The target is a DUF1330 domain-containing protein from a Chloroflexota bacterium.

Target sequence: MGHIQVREFNHKKGTEMAGYLIAELNVTDQELFAEFATKIVELVKDYDGRYLVRGGETEVIEGDWSPQRVVVIEFDSYERVQAFAHSAEYKELAEIRSNSSTSSTIIVDGV

Starting minibinder sequence: MTVLEQILEIARKYDSEEARAAAELYLEYRRDGIGPAEETDAIFRKIIPRLRERERRRARRRAAQ

Folding the sequences together gives this model.
């Protein structure tokens, strides 16, 4: 027997919550990946996304997660990053990414 | 002009986010040493004409507005 509670979050005046795309990638075909990584920038710009991290150096502080390449993109809202990630244009570019790398990608609601 | 200089010229000429991303990736490939420098240059020599053409098209669309 299940019980579902729906809690509406309180109205937040004057505050916009950003949305984020966070990815880690292990590049397996450098030429094909370069094509993807340079072309996707315009799609990000079309959705008013802002790169916060794009392949910067990483240092493992704790645990065994050791990504080769990390990308963090900020969007104006969670709904905006959902629209980006579900767009036909993104799916087309993601096919190139999947042929050139292994990756894990999530979208995350921000504070 | 070196490969990197060509990419940076495109970035400046068109104020191009795509070209800046290409320059960053080039430097990342060179830093990480995944192959000889000539291999990285060969990759980006293929990318440069495509990138330049996309920026020329974008510039024409802006001028036509």
């Amino acid at each position: 027997m299940g019980h579902i509670q729906v809690r509406e979050f309180n109205h937040k005046k004057g505050t916009e919550m950003a949305g984020y795309l966070i990815a880690e990638l292990n590049v397996t075909d450098q030429e094909l990946f370069a094509e993807f990584a340079t072309k996707i920038v315009e799609l990000v710009k079309d959705y008013d996304g802002r790169y916060l991290v794009r392949g910067g150096e990483t240092e493992v502080i704790e645990g065994d997660w050791s990504p080769q390449r990390v990308v963090v993109i900020e969007f104006d809202s969670y709904e905006r990053v959902q629209a980006f990630a579900h767009s036909a244009e993104y799916k087309e570019l993601a096919e190139i990414r999947s042929n050139s790398s292994t990756s894990s990608t999530i979208i995350v609601d921000g504070v | 002009m070196t490969v990197l200089e060509q990419i940076l010229e495109i970035a400046r000429k068109y104020d191009s986010e795509e070209a800046r991303a290409a320059a960053e990736l080039y430097l990342e490939y060179r830093r990480d040493g995944i192959g000889p420098a000539e291999e990285t240059d060969a990759i980006f020599r293929k990318i440069i004409p495509r990138l330049r053409e996309r920026e020329r098209r974008r510039a024409r669309r802006r001028a036509a507005q």

All structures and binding changes described here come from a computer model, and none has been measured at the bench.

## Arginine 58

What happens when R58Q removes a charge from the binder's third helix? Predicted affinity stays about the same. R58 packs against target E42 and forms a salt bridge with it, whereas Q58 offers it a hydrogen bond. A neutral polar partner appears to be enough here. The starting design remains the reference, the best design so far.

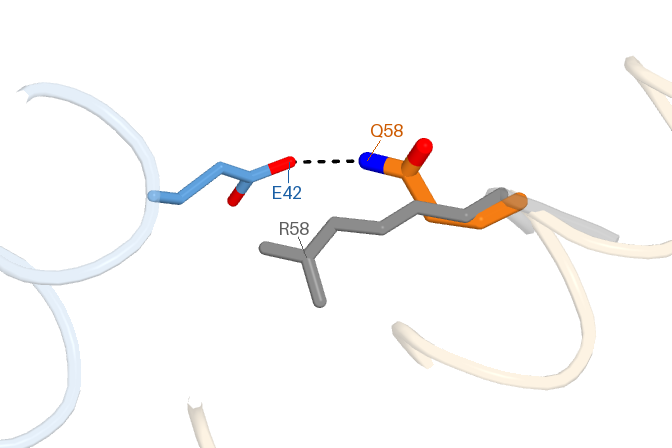
R58Q beside target E42, with the old side chain in gray, the new one in orange and the target in blue. Dashes in these pictures mark polar contacts in a single prediction; the description keeps to bonds found in a majority of the models.

## Lysine 13

Does K13E, a charge reversal in the first helix, make a difference? The mutant is more likely to bind, by the model. Neither side chain keeps steady contact with the target, but binder A21 gains packing on target V41, and binder R31 on target E57. The effect seems indirect, perhaps a change in how the second helix settles. K13E enters the reference.

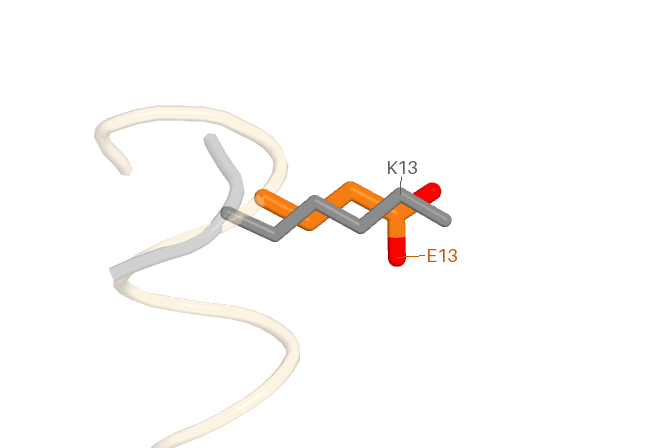
K13E, with no target residue near enough to draw.

## Alanine 21

How does the second helix respond to A21G? Predicted affinity falls sharply. The alanine's methyl group rests on target V41; glycine loses that contact and makes a backbone hydrogen bond to target R54. Binder L25 and Y29 also pick up new packing, which suggests a shifted helix. Glycine probably both empties a snug space and loosens the helix, and the edit is dropped.

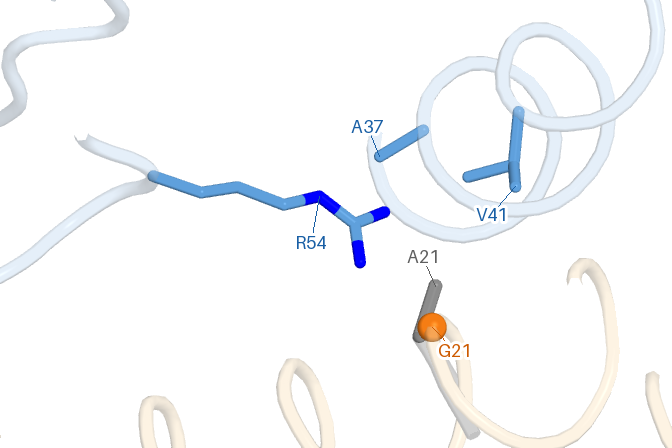
A21G with target A37, V41 and R54.

## Proline 36

What does P36S do in the loop between the second and third helices? It is expected to enhance affinity. Neither proline nor serine touches the target steadily. Elsewhere, binder L25 gains packing on target F33, binder R54 moves away from the like charge of target K39, and binder K46 stops packing on target E31. A more pliable loop may let the helices seat better. The reference now carries K13E and P36S.

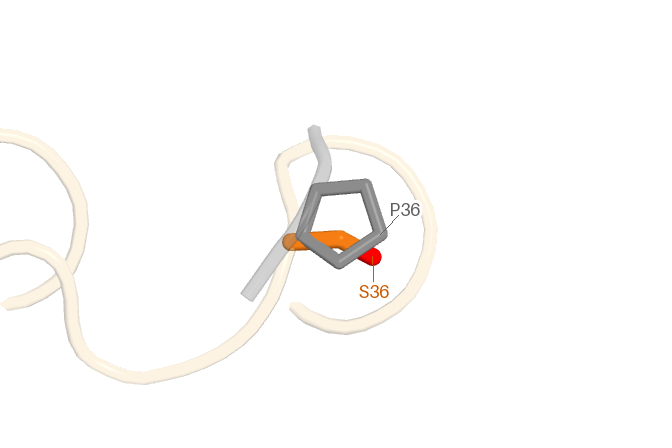
P36S, with no target residue within drawing range.

## Glycine 35

And G35Y, next door in the same loop? This mutant is far inferior by the score. Glycine only grazes target Q30, while tyrosine packs against it. However, binder I43 loses Q30, and binder E28 and R31 both lose target G55. The loop may need glycine's small size or backbone freedom, so the reference keeps it.

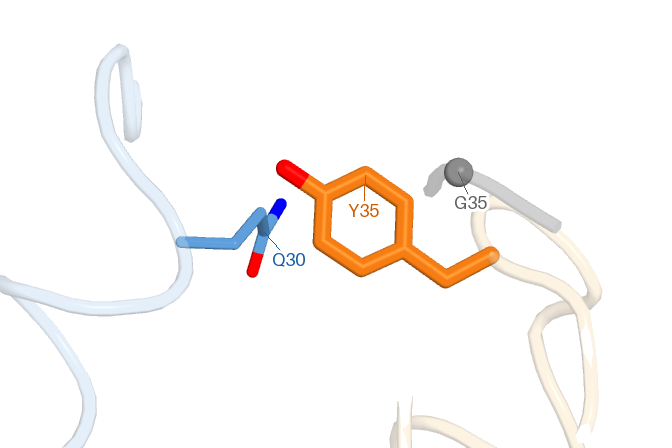
G35Y next to target Q30.

## Leucine 25

How does L25V, one hydrophobic residue for another, fare in the second helix? The model finds binding much less likely. Leucine lies against target F33 and A34, but the shorter valine meets A37 instead. The helix gains salt bridges while losing its contacts with target G55 and the packing of binder E18 on target T38. Leucine's reach seems to hold the helix in register, and it stays.

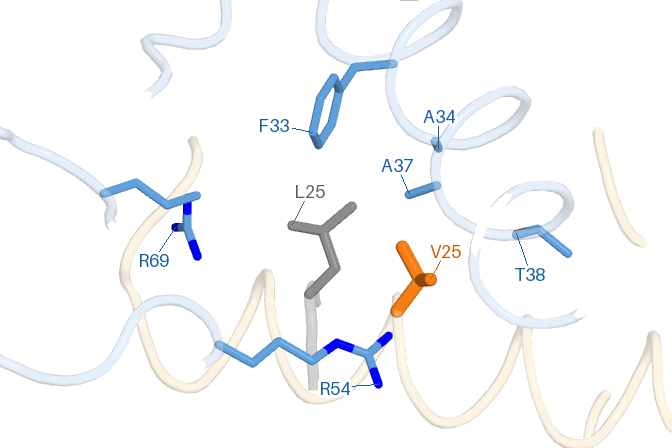
L25V among target F33, A34, A37, T38, R54 and R69.

## Glutamate 17 to tyrosine

What comes of placing a ring near the start of the second helix with E17Y? The edit is expected to reduce affinity substantially. Glutamate packs on target V41, and tyrosine on both V41 and K45. Farther off, binder L25 loses target F33, and binder R58 loses its salt bridge to target E42. The ring may gain its local contact by nudging the binder out of place. The reference is unchanged.

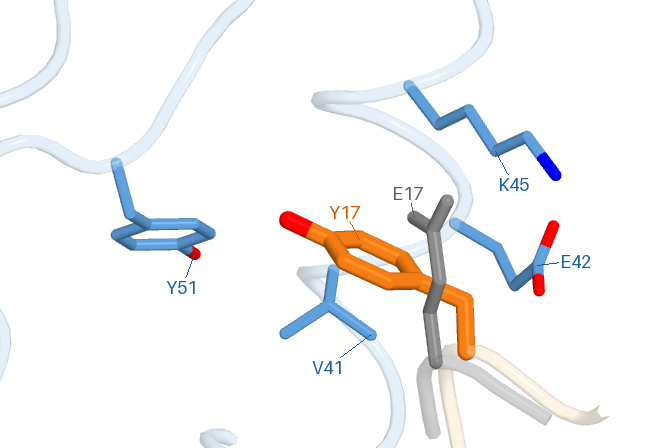
E17Y with target V41, E42, K45 and Y51.

## Arginine 31

Can histidine stand in for arginine in R31H, late in the second helix? Predicted affinity is much lower. R31 donates a hydrogen bond to the backbone of target G55 and packs on target E57. H31 makes no lasting contact, and binder E28 comes off G55 too. Histidine is probably too short to reach this target loop, so R31 is retained.

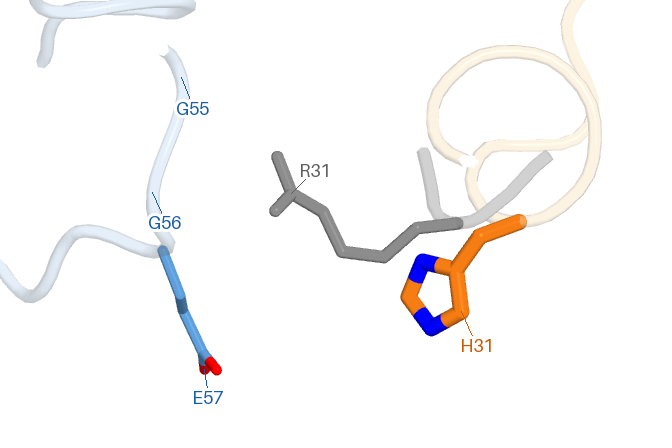
R31H by target G55, G56 and E57.

## Tyrosine 29 to phenylalanine

What follows when Y29F takes a hydroxyl group off the second helix? The mutant is less likely to bind, by the model. Both rings pack on target Q30, but only tyrosine makes a hydrogen bond to its backbone. That missing bond is the likeliest cause, and new packing of binder A22 on target T38 does not make up for it. Tyrosine stays.

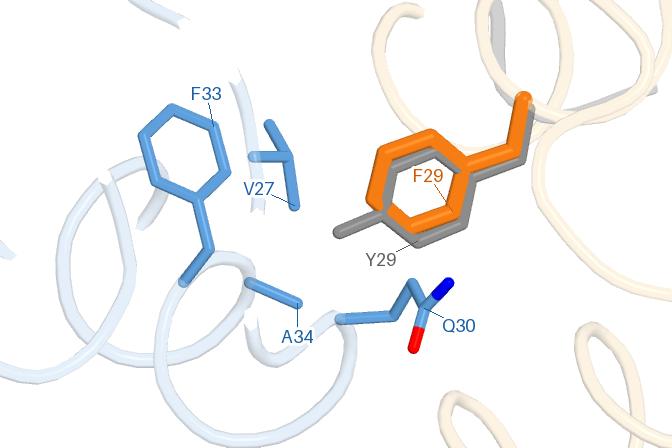
Y29F with target V27, Q30, F33 and A34.

## Glutamate 17 to aspartate

Back at position 17, what does the shorter acid of E17D bring? Predicted affinity hardly moves. Aspartate gives up the packing on target V41 and forms a salt bridge with target K45, while sitting near the like charge of target E42. These changes may roughly cancel, and the reference keeps E17.

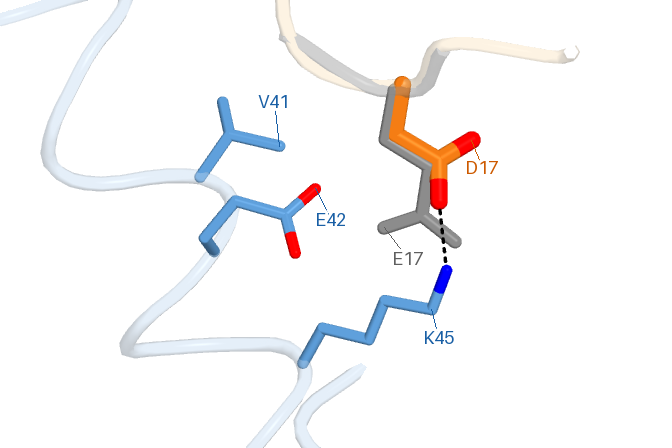
E17D near target V41, E42 and K45.

## Arginine 54

How does the binder's third helix take R54F? Mutant and reference are about level by the score. The arginine packs on target K39, whereas phenylalanine packs on target E42, which binder R58 ceases to pack against. This end of the helix appears able to trade contacts at little cost. The edit is not carried forward.

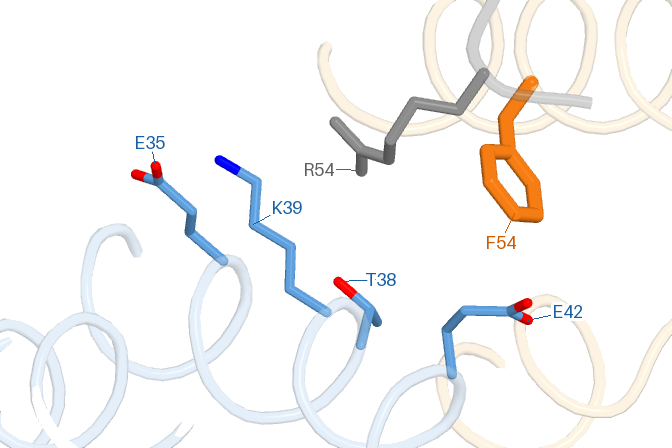
Binder R54F with target E35, T38, K39 and E42.

## Lysine 46

What about K46Y, another aromatic edit in the third helix? Binding becomes far less likely, by the model. K46 forms a salt bridge with target E31, but the mutant cannot be placed on the target with confidence, so there are no new contacts to interpret. Lost charge, added bulk or both could be responsible. The reference keeps its lysine.

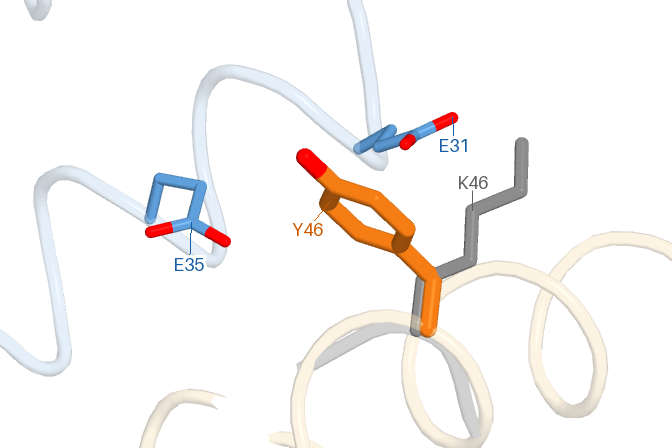
K46Y laid onto the reference's pose, with target E31 and E35.

## Glutamate 28 to aspartate

Does shortening an acid in the second helix with E28D matter? The edit is expected to leave affinity much as it is. E28 packs on target G55 and forms a salt bridge with target R69; D28 loses the packing but keeps the bridge. Charge seems to count for more than length here. The reference stands.

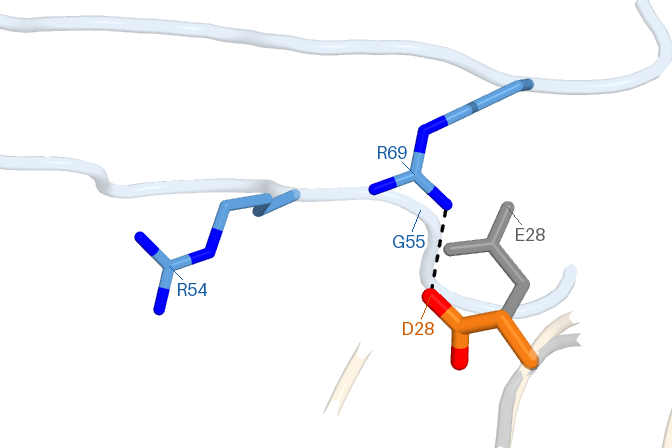
E28D with target R54, G55 and R69.

## Glutamate 17 to leucine

What if E17L makes position 17 hydrophobic? Predicted affinity is essentially unchanged. Leucine packs on target K45 in place of V41, and binder E18 gains packing on target E42. Since aspartate and leucine are both tolerated, neither the charge nor the V41 contact looks essential at this position, and tyrosine's trouble was plausibly its bulk. E17 remains in the reference.

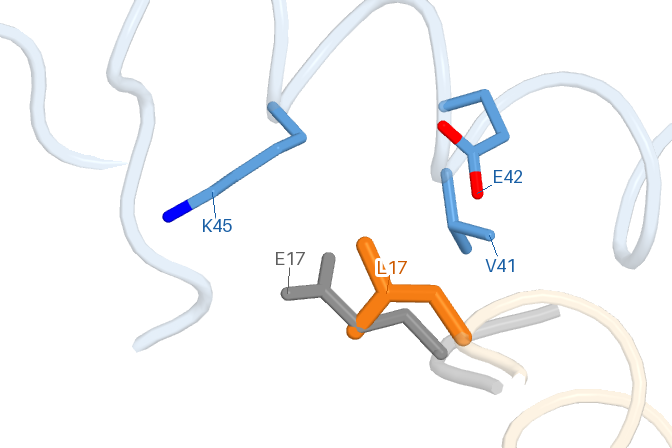
E17L near target V41, E42 and K45.

## Tyrosine 29 to lysine

How does a flexible, charged side chain do in Y29K? The mutant is markedly inferior by the score. Lysine makes a hydrogen bond to target Q30, but loses tyrosine's packing and its bond to the backbone. Binder I34 also leaves Q30, and binder L25 leaves target F33. Given the smaller penalty for phenylalanine, both ring and hydroxyl appear to contribute. The edit is set aside.

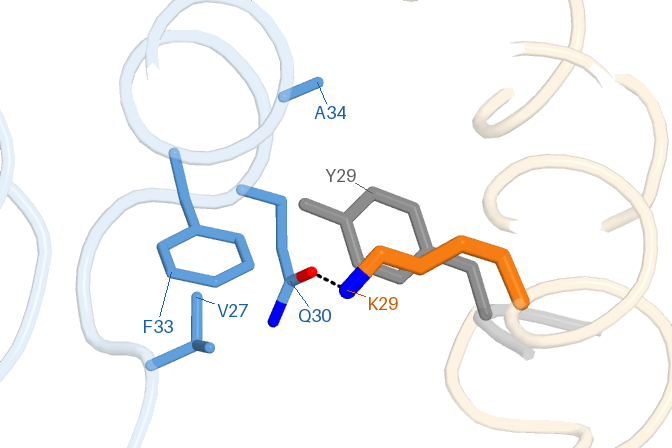
Y29K with target V27, Q30, F33 and A34.

## Glutamate 28 to lysine

What does reversing a charge with E28K do? Predicted affinity drops steeply. Lysine still packs on target G55 and even donates a hydrogen bond to its backbone, but binder R31 loses its own bond there, and the salt bridge to target R69 is gone. Together with the aspartate result, this suggests that the site beside R69 needs an acid. The reference keeps E28.

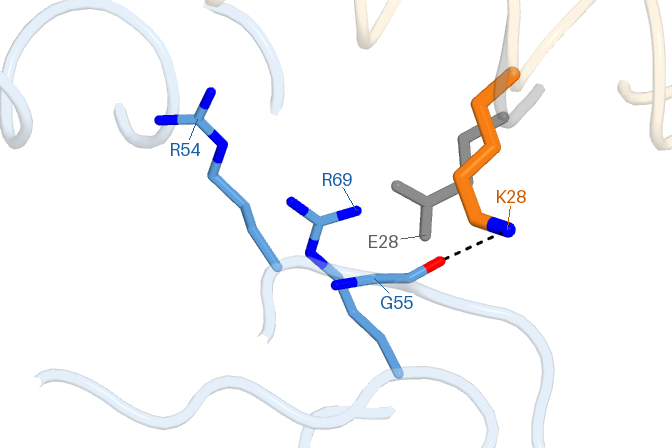
E28K with target R54, G55 and R69.

## What the target asks of a binder

The best design overall carries K13E and P36S, and its predicted affinity is much higher than that of the start.

Final sequence: MTVLEQILEIAREYDSEEARAAAELYLEYRRDGIGSAEETDAIFRKIIPRLRERERRRARRRAAQ

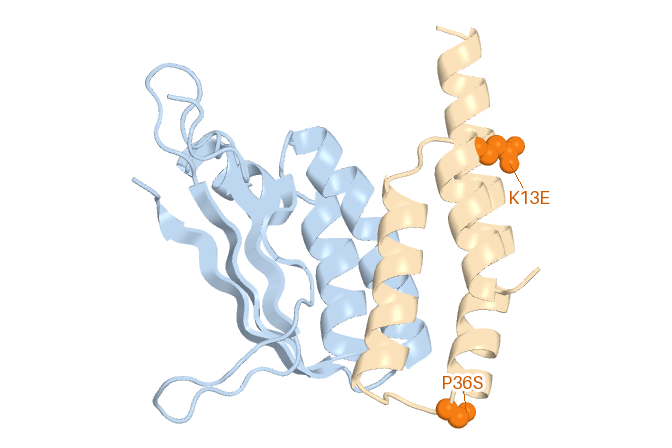
The final complex, with the target in pale blue, the binder in pale orange and the changed side chains as orange spheres.

The predictions favor a second helix that fits the target closely. That means alanine at 21, leucine at 25 against target F33 and A34, and tyrosine at 29 to pack on target Q30 and bond to its backbone. They also favor an acid at 28 for target R69, and arginine at 31 to reach target G55 and E57.

On the third helix, the model prefers lysine to tyrosine at 46, opposite target E31. Binder I43, F44 and I47 pack around target Q30, E31 and A34, and binder R50 pairs with target E35, though none of these binder residues was varied. Positions 54 and 58 accept the substitutions tried, as does 17 apart from tyrosine.

The edits to avoid, by these predictions, are tyrosine at 17, 35 or 46, glycine at 21, shorter side chains at 25 or 31, a positive charge at 28, and loss of the ring or hydroxyl at 29. Both predicted gains, glutamate at 13 and serine at 36, lie at positions without steady target contact, so the residues that may shape how the helices sit deserve attention too.